The target was a flagellar FlbD family protein from Bacilli.

Target sequence: MIELTKLNGETFTLHAVWIEHIQAFPDTTITLTSGKKFVVLEKPEEVKARVMTFYQTASPYSTCLHPQKEESK

Starting antibody Fv, numbered sequentially along each chain: VH: QVQLVQSGAEVKKPGASVKVSCKASGYSFLSYLMHWVRQAPGQGLEWMGYINTYRGRAKYAQNFQDRVTMTRDTSISTAYMELSRLRSDDTAVYYCARDLEEDEFGALGYWGQGTTVTVSS VL: DIVMSQSPSSLSASVGDRVTITCKSSQSLEVSSSGINDLAWYQQKPGKSPKLLIYWADKLESGVPDRFSGSGSGTDFTLTISSLQPEDFATYYCQQDYSWFTFGQGTKLEIK

Predicted starting complex, target first:
Amino acid sequence: MIELTKLNGETFTLHAVWIEHIQAFPDTTITLTSGKKFVVLEKPEEVKARVMTFYQTASPYSTCLHPQKEESK
Amino acid sequence: QVQLVQSGAEVKKPGASVKVSCKASGYSFLSYLMHWVRQAPGQGLEWMGYINTYRGRAKYAQNFQDRVTMTRDTSISTAYMELSRLRSDDTAVYYCARDLEEDEFGALGYWGQGTTVTVSS
Amino acid sequence: DIVMSQSPSSLSASVGDRVTITCKSSQSLEVSSSGINDLAWYQQKPGKSPKLLIYWADKLESGVPDRFSGSGSGTDFTLTISSLQPEDFATYYCQQDYSWFTFGQGTKLEIK
């Protein structure tokens, strides 16, 4: 789970494995594997960094695990 | 119930500016993007951009980038669209519209009644 | 930019007819992992604001009659009205939100 910020400034948590791709208009849009497009206040690079930190720290075997493959169009 | 109520019709001369308001009610104003879409007489829909109502930061379609300004006043739940250096081909109905779901960029579920802007000499 | 092309530009039909309107995008609108397509359909009657009919290509918005349906994926999409009613004479627009936000040019449905 990673922490992100809604349009209204409130925080929420999201399962990092559900992120398909991250885009920036002026606002960061995260497309989930469900098809839902969340707008978040974090910049794209900040979202990517939190996803990487999650994978690096989420398992006692984190050095042996590989992140889920993400596909973008 | 969600309502988007826009300001009244405007008549402008070429070279002037127009500022259209859109007062929102019935939902959490800061949880949704506000879009602006225009429609010239007998023509299709043209997306102009959106504003993030919490941050006040806007994104504009390329062909409006130099002339459009989108703002909001969070204390009265009102969004504004200002178009400058008006031309006769800016004559249109201007709509505000809200996304279907909070924190989403997608389909436009709710629309204002439209504001007719006429640009003539 | 993603260009949206509708066909036909206009058509005439009678009450009770089955009507199809097509929309073609210059790029795929499909989210590859979910199979969801970022396409919506709107109805607009003269002097009125547009009304959302369908989102995600095939999901019917609340309160929309089930004679309306959407289909297609990738670049080719269809709006179908199974049995045309008098209140269905309007202009119909498709719209993509896969990358930015663009509308098709519209399809005018007229009474024959």
């Amino acid at each position: 789970m990673i922490e992100l910020t809604k349009l209204n400034g409130e925080t929420f948590t999201l399962h990092a494995v559900w992120i398909e791709h991250i885009q920036a208009f002026p606002d960061t849009t995260i497309t989930l594997t469900s098809g839902k497009k969340f707008v978040v206040l974090e910049k794209p690079e900040e979202v990517k960094a939190r996803v990487m930190t999650f994978y690096q720290t989420a398992s006692p075997y984190s050095t042996c695990l590989h992140p889920q493959k993400e596909e973008s169009k | 119930q969600v309502q988007l109520v826009q300001s009244g019709a405007e008549v402008k001369k070429p070279g002037a500016s127009v500022k259209v308001s859109c007062k929102a009610s019935g939902y959490s104003f800061l949880s949704y993007l506000m879009h602006w879409v225009r429609q010239a007489p007998g023509q299709g829909l043209e997306w102009m951009g959106y504003i993030n109502t919490y941050r006040g930061r806007a994104k504009y379609a390329q062909n409006f980038q130099d002339r459009v300004t989108m703002t909001r006043d969070t204390s009265i739940s009102t969004a504004y669209m200002e178009l400058s250096r008006l031309r006769s081909d800016d004559t249109a109905v201007y709509y505000c519209a809200r996304d279907l779901e909070e924190d989403e960029f997608g389909a436009l579920g709710y629309w204002g009644q439209g504001t007719t802007v006429t640009v003539s000499s | 930019d993603i260009v949206m092309s509708q066909s036909p530009s206009s058509l005439s039909a009678s009450v009770g007819d089955r009507v199809t309107i097509t929309c073609k995008s210059s790029q795929s609108l499909e989210v590859s992992s979910s199979g969801i397509n970022d396409l919506a359909w709107y109805q607009q009657k003269p002097g009125k604001s547009p009304k959302l009919l369908i989102y995600w290509a095939d999901k019917l918005e609340s309160g929309v009659p089930d004679r309306f349906s959407g289909s297609g994926s990738g670049t080719d999409f269809t709006l179908t009205i199974s049995s045309l009613q008098p209140e269905d004479f309007a202009t119909y627009y498709c719209q993509q939100d896969y990358s930015w936000f663009t509308f098709g040019q519209g399809t005018k449905l007229e009474i024959k």

All structures and effects on binding described here were computed rather than measured.

The first variant, heavy-chain L30Y and Y54T with light-chain D38W, was predicted to perform worse than the starting sequence. Heavy-chain Y54 had rested against target L7, N8, G9 and L41, while the other two positions only grazed the target. Threonine probably could not cover as much surface as the ring, but no reliable complex emerged to separate the three effects.

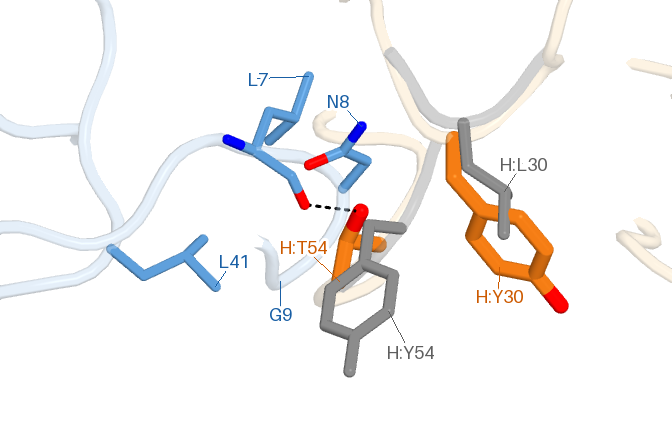
Heavy-chain Y54T and L30Y near target L7, N8, G9 and L41, with old side chains gray, new ones orange and target residues blue. Throughout, dashed lines are the polar contacts of just the one model drawn; some don't hold up in repeat predictions, and the text doesn't count them.

Grafting heavy-chain E104Y and light-chain S34A onto the unchanged parent sequence greatly loosened its predicted grip. Heavy-chain E104 had only brushed target K37 and V39, and light-chain S34 had leaned on target S34. The variant could not be placed with confidence, and those modest contacts did not explain so large a loss.

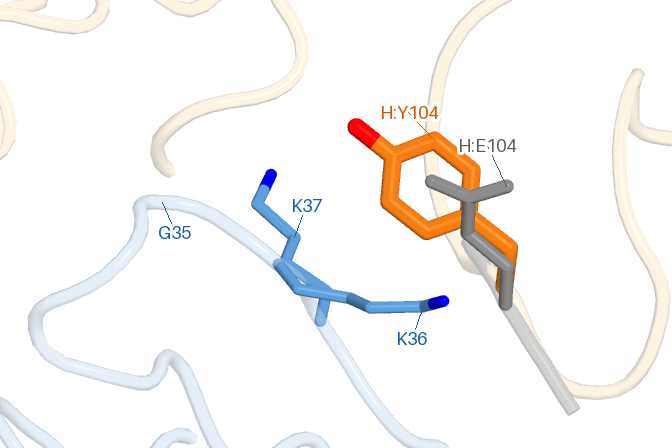
Heavy-chain E104Y beside target G35, K36 and K37.

Heavy-chain F105I was flagged as a predicted affinity gain and carried forward. Phenylalanine had lain against target F25 and K37; isoleucine met V39 instead and kept the backbone hydrogen bond to K37. Light-chain S33 and S99 also gained packing against target E20 and F25, respectively. A β-branched residue may have suited this spot because it favors the extended backbone needed to pair with a target strand.

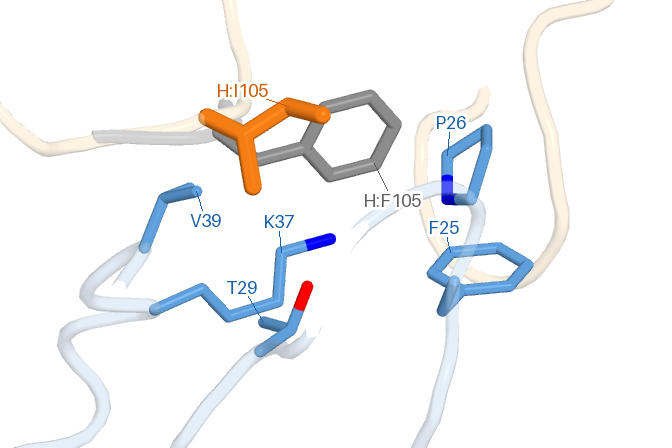
Heavy-chain F105I among target F25, P26, T29, K37 and V39.

In silico, the affinity of the heavy-chain Y32N and L33D variant declined sharply relative to the new parent sequence. Heavy-chain L33 had sat against target L7, with heavy-chain Y32 at its fringe. Putting a charge beside that leucine was a plausible cause, although the mutations came together and yielded no trustworthy structure.

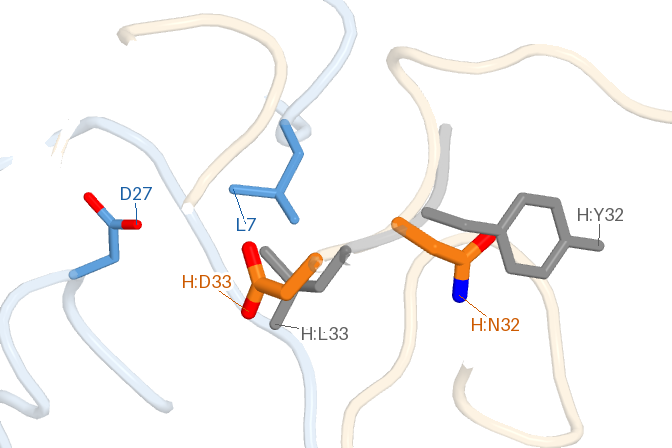
Heavy-chain L33D and Y32N near target L7 and D27.

Against the target, the light-chain V31D variant was predicted to perform worse than the parent sequence. Valine had packed against target T31, whereas aspartate only skimmed T31 and H21. Light-chain S33 lost its backbone hydrogen bond to target E20, and light-chain W56 lost its packing with target K36. The carboxylate probably packed poorly and may have been repelled by target E20.

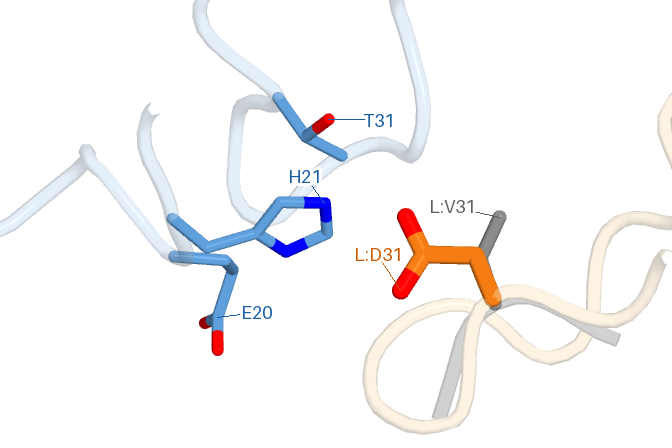
Light-chain V31D with target E20, H21 and T31.

Adding heavy-chain N52I and D103N with light-chain V31H improved the modelled grip, and this variant became the parent sequence. Heavy-chain I52 turned glancing contacts with target L7, D27 and L41 into packing, a reasonable role for a hydrophobic residue near two leucines. Heavy-chain N103 kept the aspartate's contacts, added packing with target L7 and gained a hydrogen bond to the target V39 backbone, presumably because an amide can donate where a carboxylate cannot. Light-chain H31 stayed against target T31. Elsewhere, heavy-chain R57 gained a salt bridge to target D27, and light-chain S33 lost a hydrogen bond to target E20. No single mutation could be given the credit.

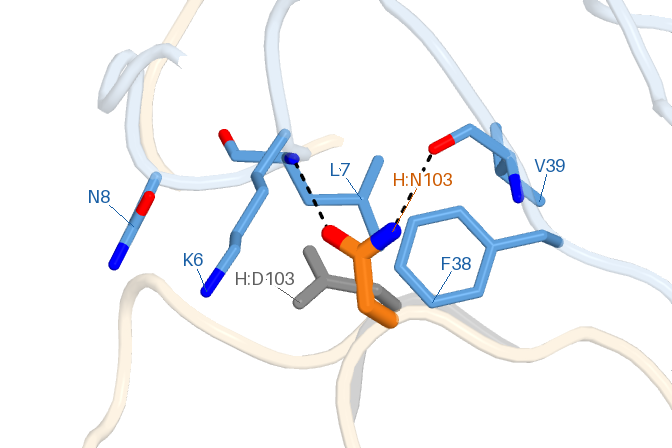
Heavy-chain D103N among target K6, L7, N8, F38 and V39.

Light-chain S32Y, S34N and Y98S were flagged as roughly neutral for predicted affinity and were not kept. Light-chain Y32 traded a side-chain hydrogen bond to target E20 for packing with E20 and H21. The new asparagine bonded to target E20 and the T33 backbone, and the new serine's backbone to target Q23. The salt bridge from heavy-chain R57 disappeared, however, perhaps offsetting these additions.

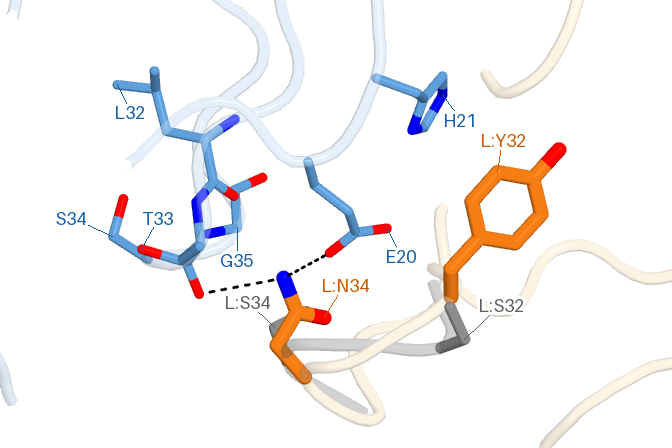
Light-chain S34N and S32Y near target E20, H21, T33 and S34.

With light-chain W100I, computed affinity declined relative to the parent sequence. Tryptophan had covered target F25 and P26, but isoleucine reached only F25. Heavy-chain Y50 and K59 also lost contacts on target P26 and D27, suggesting that the broad ring helped seat this target loop against both chains.

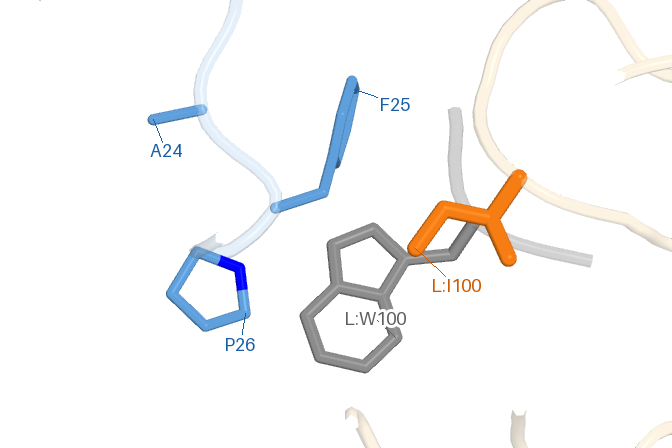
Light-chain W100I beside target A24, F25 and P26.

The light-chain H31T, I36Y and D38E variant performed worse than the parent sequence in the prediction. Threonine gave up most of histidine's contact with target T31, tyrosine gained contacts at target S34 and G35, and glutamate preserved the salt bridge to target K37. Heavy-chain I105 lost its backbone bond to target K37, and heavy-chain Y54 its packing with target L41. These losses may have outweighed what the tyrosine added.

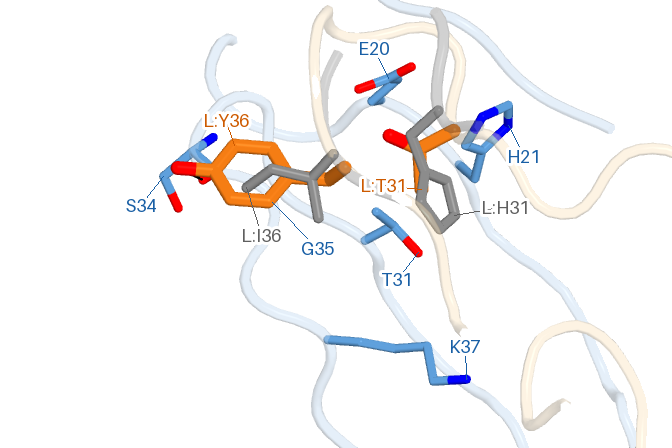
Light-chain H31T and I36Y near target E20, H21, T31, S34 and G35.

Grafting on heavy-chain R55I and G106D tightened the predicted grip, and both entered the parent sequence. Isoleucine met target L41 as arginine had, perhaps offering a better nonpolar match, while heavy-chain position 106 had no persistent target contact before or after. Light-chain S33 and I36 gained packing with target T33 and G35, respectively, but heavy-chain L30 eased off target N8 and heavy-chain Y54 off target L7. The contacts did not clearly explain the gain.

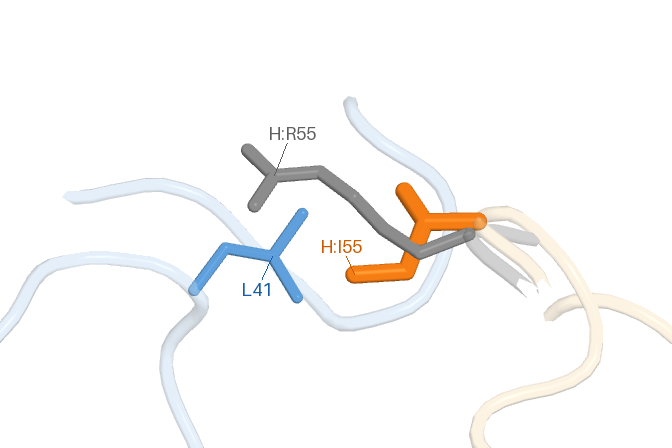
Heavy-chain R55I beside target L41.

Heavy-chain L30I, I52S and I105F were flagged for a large predicted affinity loss. Serine exchanged packing across target L7, D27 and L41 for a hydrogen bond to D27, and the new isoleucine met target N8. The restored phenylalanine reached target F25 and T29, while light-chain W100 lost its hold on F25, so the two antibody rings may have competed. That fitted the earlier preference for heavy-chain I105, though the lost packing at heavy-chain position 52 could also have mattered.

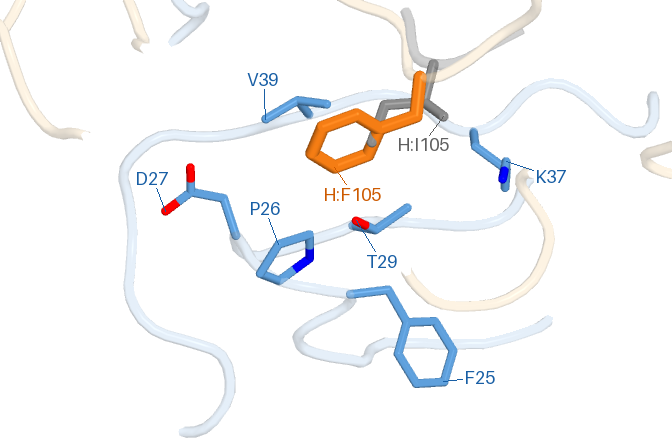
Heavy-chain I105F among target F25, T29, K37 and V39.

In silico, heavy-chain N103W and I105Q with light-chain D97E lowered affinity relative to the parent sequence. Tryptophan reached target F12 but gave up asparagine's side-chain hydrogen bonds to the L7 and V39 backbone. Glutamine lost the packing with target V39, and glutamate lost the salt bridge to target K37 despite keeping the charge. Any of these could have contributed.

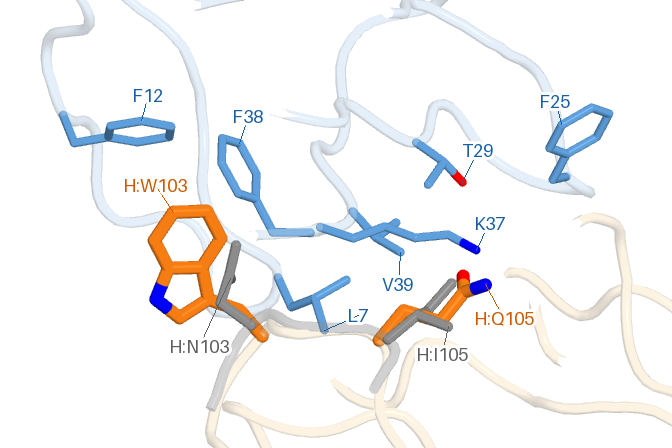
Heavy-chain N103W and I105Q near target L7, F12, K37, F38 and V39.

Against the target, the light-chain W100L variant was predicted to fare worse than the parent sequence. Like isoleucine before it, leucine held target F25 but missed P26. Light-chain I36 and D38 also lost packing with target G35 and K37, respectively. Hydrophobicity alone apparently could not replace the indole's reach.

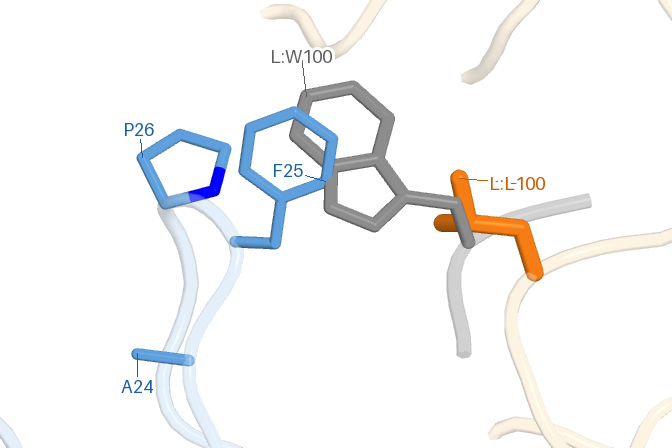
Light-chain W100L beside target A24, F25 and P26.

Grafting light-chain F101W onto the parent sequence left its modelled grip about unchanged, so it was not retained. Phenylalanine had only skirted target F25 and P26, and tryptophan settled against P26. Extra bulk seemingly added little on a proline that was already well covered.

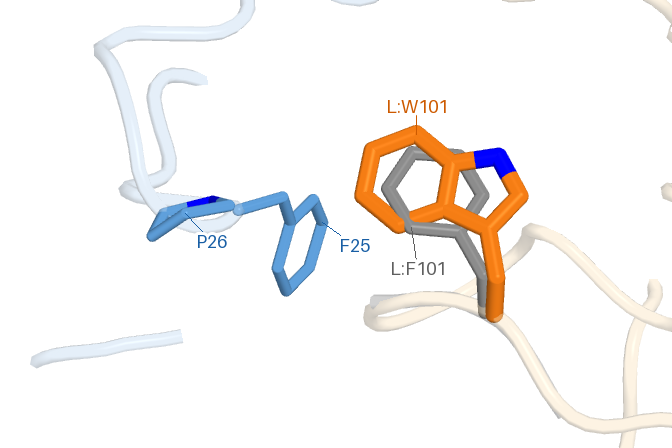
Light-chain F101W with target F25 and P26.

Light-chain I36Y, Y98N and F101W were flagged as making little difference to predicted affinity, and the parent sequence stood. Tyrosine shifted the packing from target G35 to S34, asparagine remained peripheral, and tryptophan again met target P26. Light-chain H31 gained contacts with target G35 and K37, without an evident net benefit.

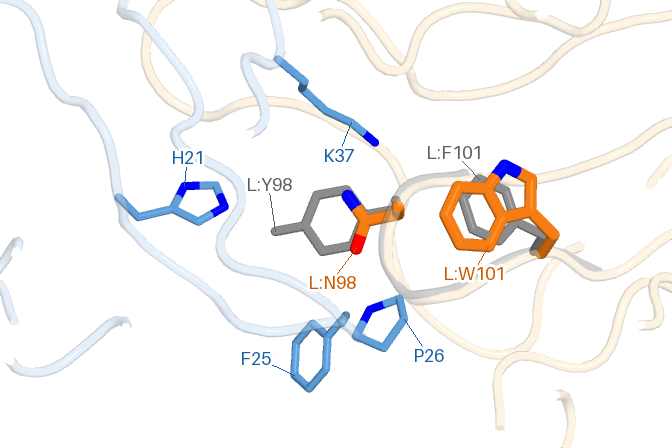
Light-chain Y98N and F101W near target H21, F25, P26 and K37.

For heavy-chain E104K with light-chain S34G and I36V, computed affinity fell far below that of the parent sequence. Heavy-chain E104 had by then formed a salt bridge with target K36, which lysine removed and probably replaced with repulsion. Heavy-chain N103 and I105 each lost a hydrogen bond to the target backbone, and neither new light-chain residue kept a stable contact. Both variants that replaced heavy-chain E104 had also shortened light-chain S34, so the two effects could not be separated.

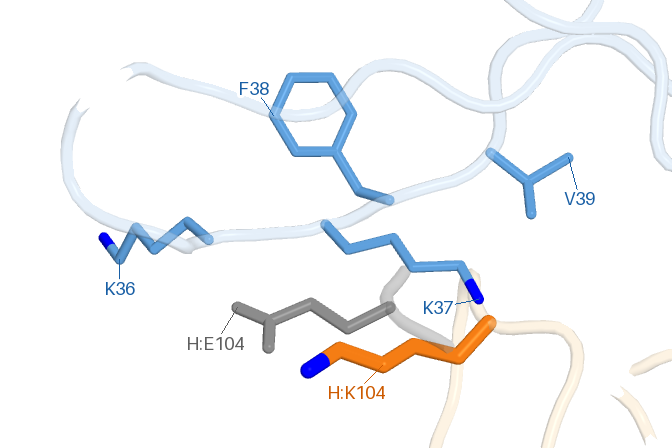
Heavy-chain E104K beside target K36, K37, F38 and V39.

The variant combining heavy-chain S31N with light-chain E30L and I36V was predicted to perform on par with the parent sequence and was not adopted. Asparagine turned a faint contact with target N8 into packing and a hydrogen bond, which may have done little more than replace bonds to water. Light-chain position 30 still had no lasting contact, and valine preserved the packing with target G35.

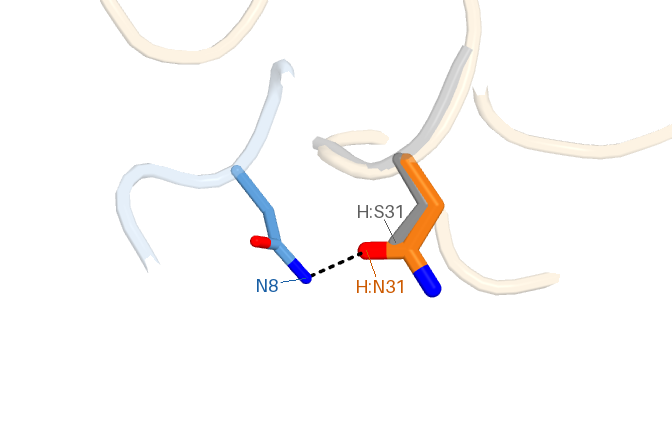
Heavy-chain S31N beside target N8.

The best design overall carried heavy-chain N52I, R55I, D103N, F105I and G106D with light-chain V31H. It had a confidently modelled interface and was predicted to bind far better than the starting antibody.

Final sequence: VH: QVQLVQSGAEVKKPGASVKVSCKASGYSFLSYLMHWVRQAPGQGLEWMGYIITYIGRAKYAQNFQDRVTMTRDTSISTAYMELSRLRSDDTAVYYCARDLEENEIDALGYWGQGTTVTVSS VL: DIVMSQSPSSLSASVGDRVTITCKSSQSLEHSSSGINDLAWYQQKPGKSPKLLIYWADKLESGVPDRFSGSGSGTDFTLTISSLQPEDFATYYCQQDYSWFTFGQGTKLEIK

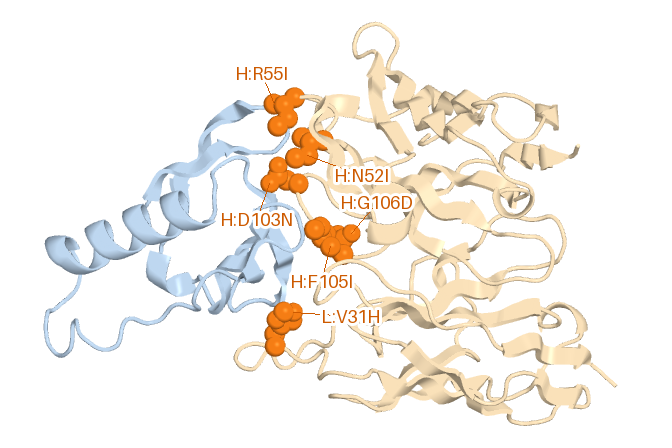
The whole final complex, with the target pale blue, the antibody pale orange and side chains that differed from the start as orange spheres.

Taken together, the predictions favored a heavy-chain loop paired with the target strand from K37 to V39, using an amide at heavy-chain 103, an acid at 104 and isoleucine at 105. They also favored nonpolar heavy-chain L33, I52 and I55 around target L7 and L41, and aromatic heavy-chain Y54 over target N8 and G9. Light-chain preferences were W100 across target F25 and P26, histidine or valine at position 31 against target T31, and acidic D38 and D97 at target K37. Single mutations supported only heavy-chain I105, light-chain W100 and avoiding aspartate at light-chain 31; the rest was inferred from combined mutations and contacts. The predictions argued against placing charge at heavy-chain 33, reversing it at heavy-chain 104, shrinking light-chain W100, or trading hydrogen bonds to the target backbone for bulk.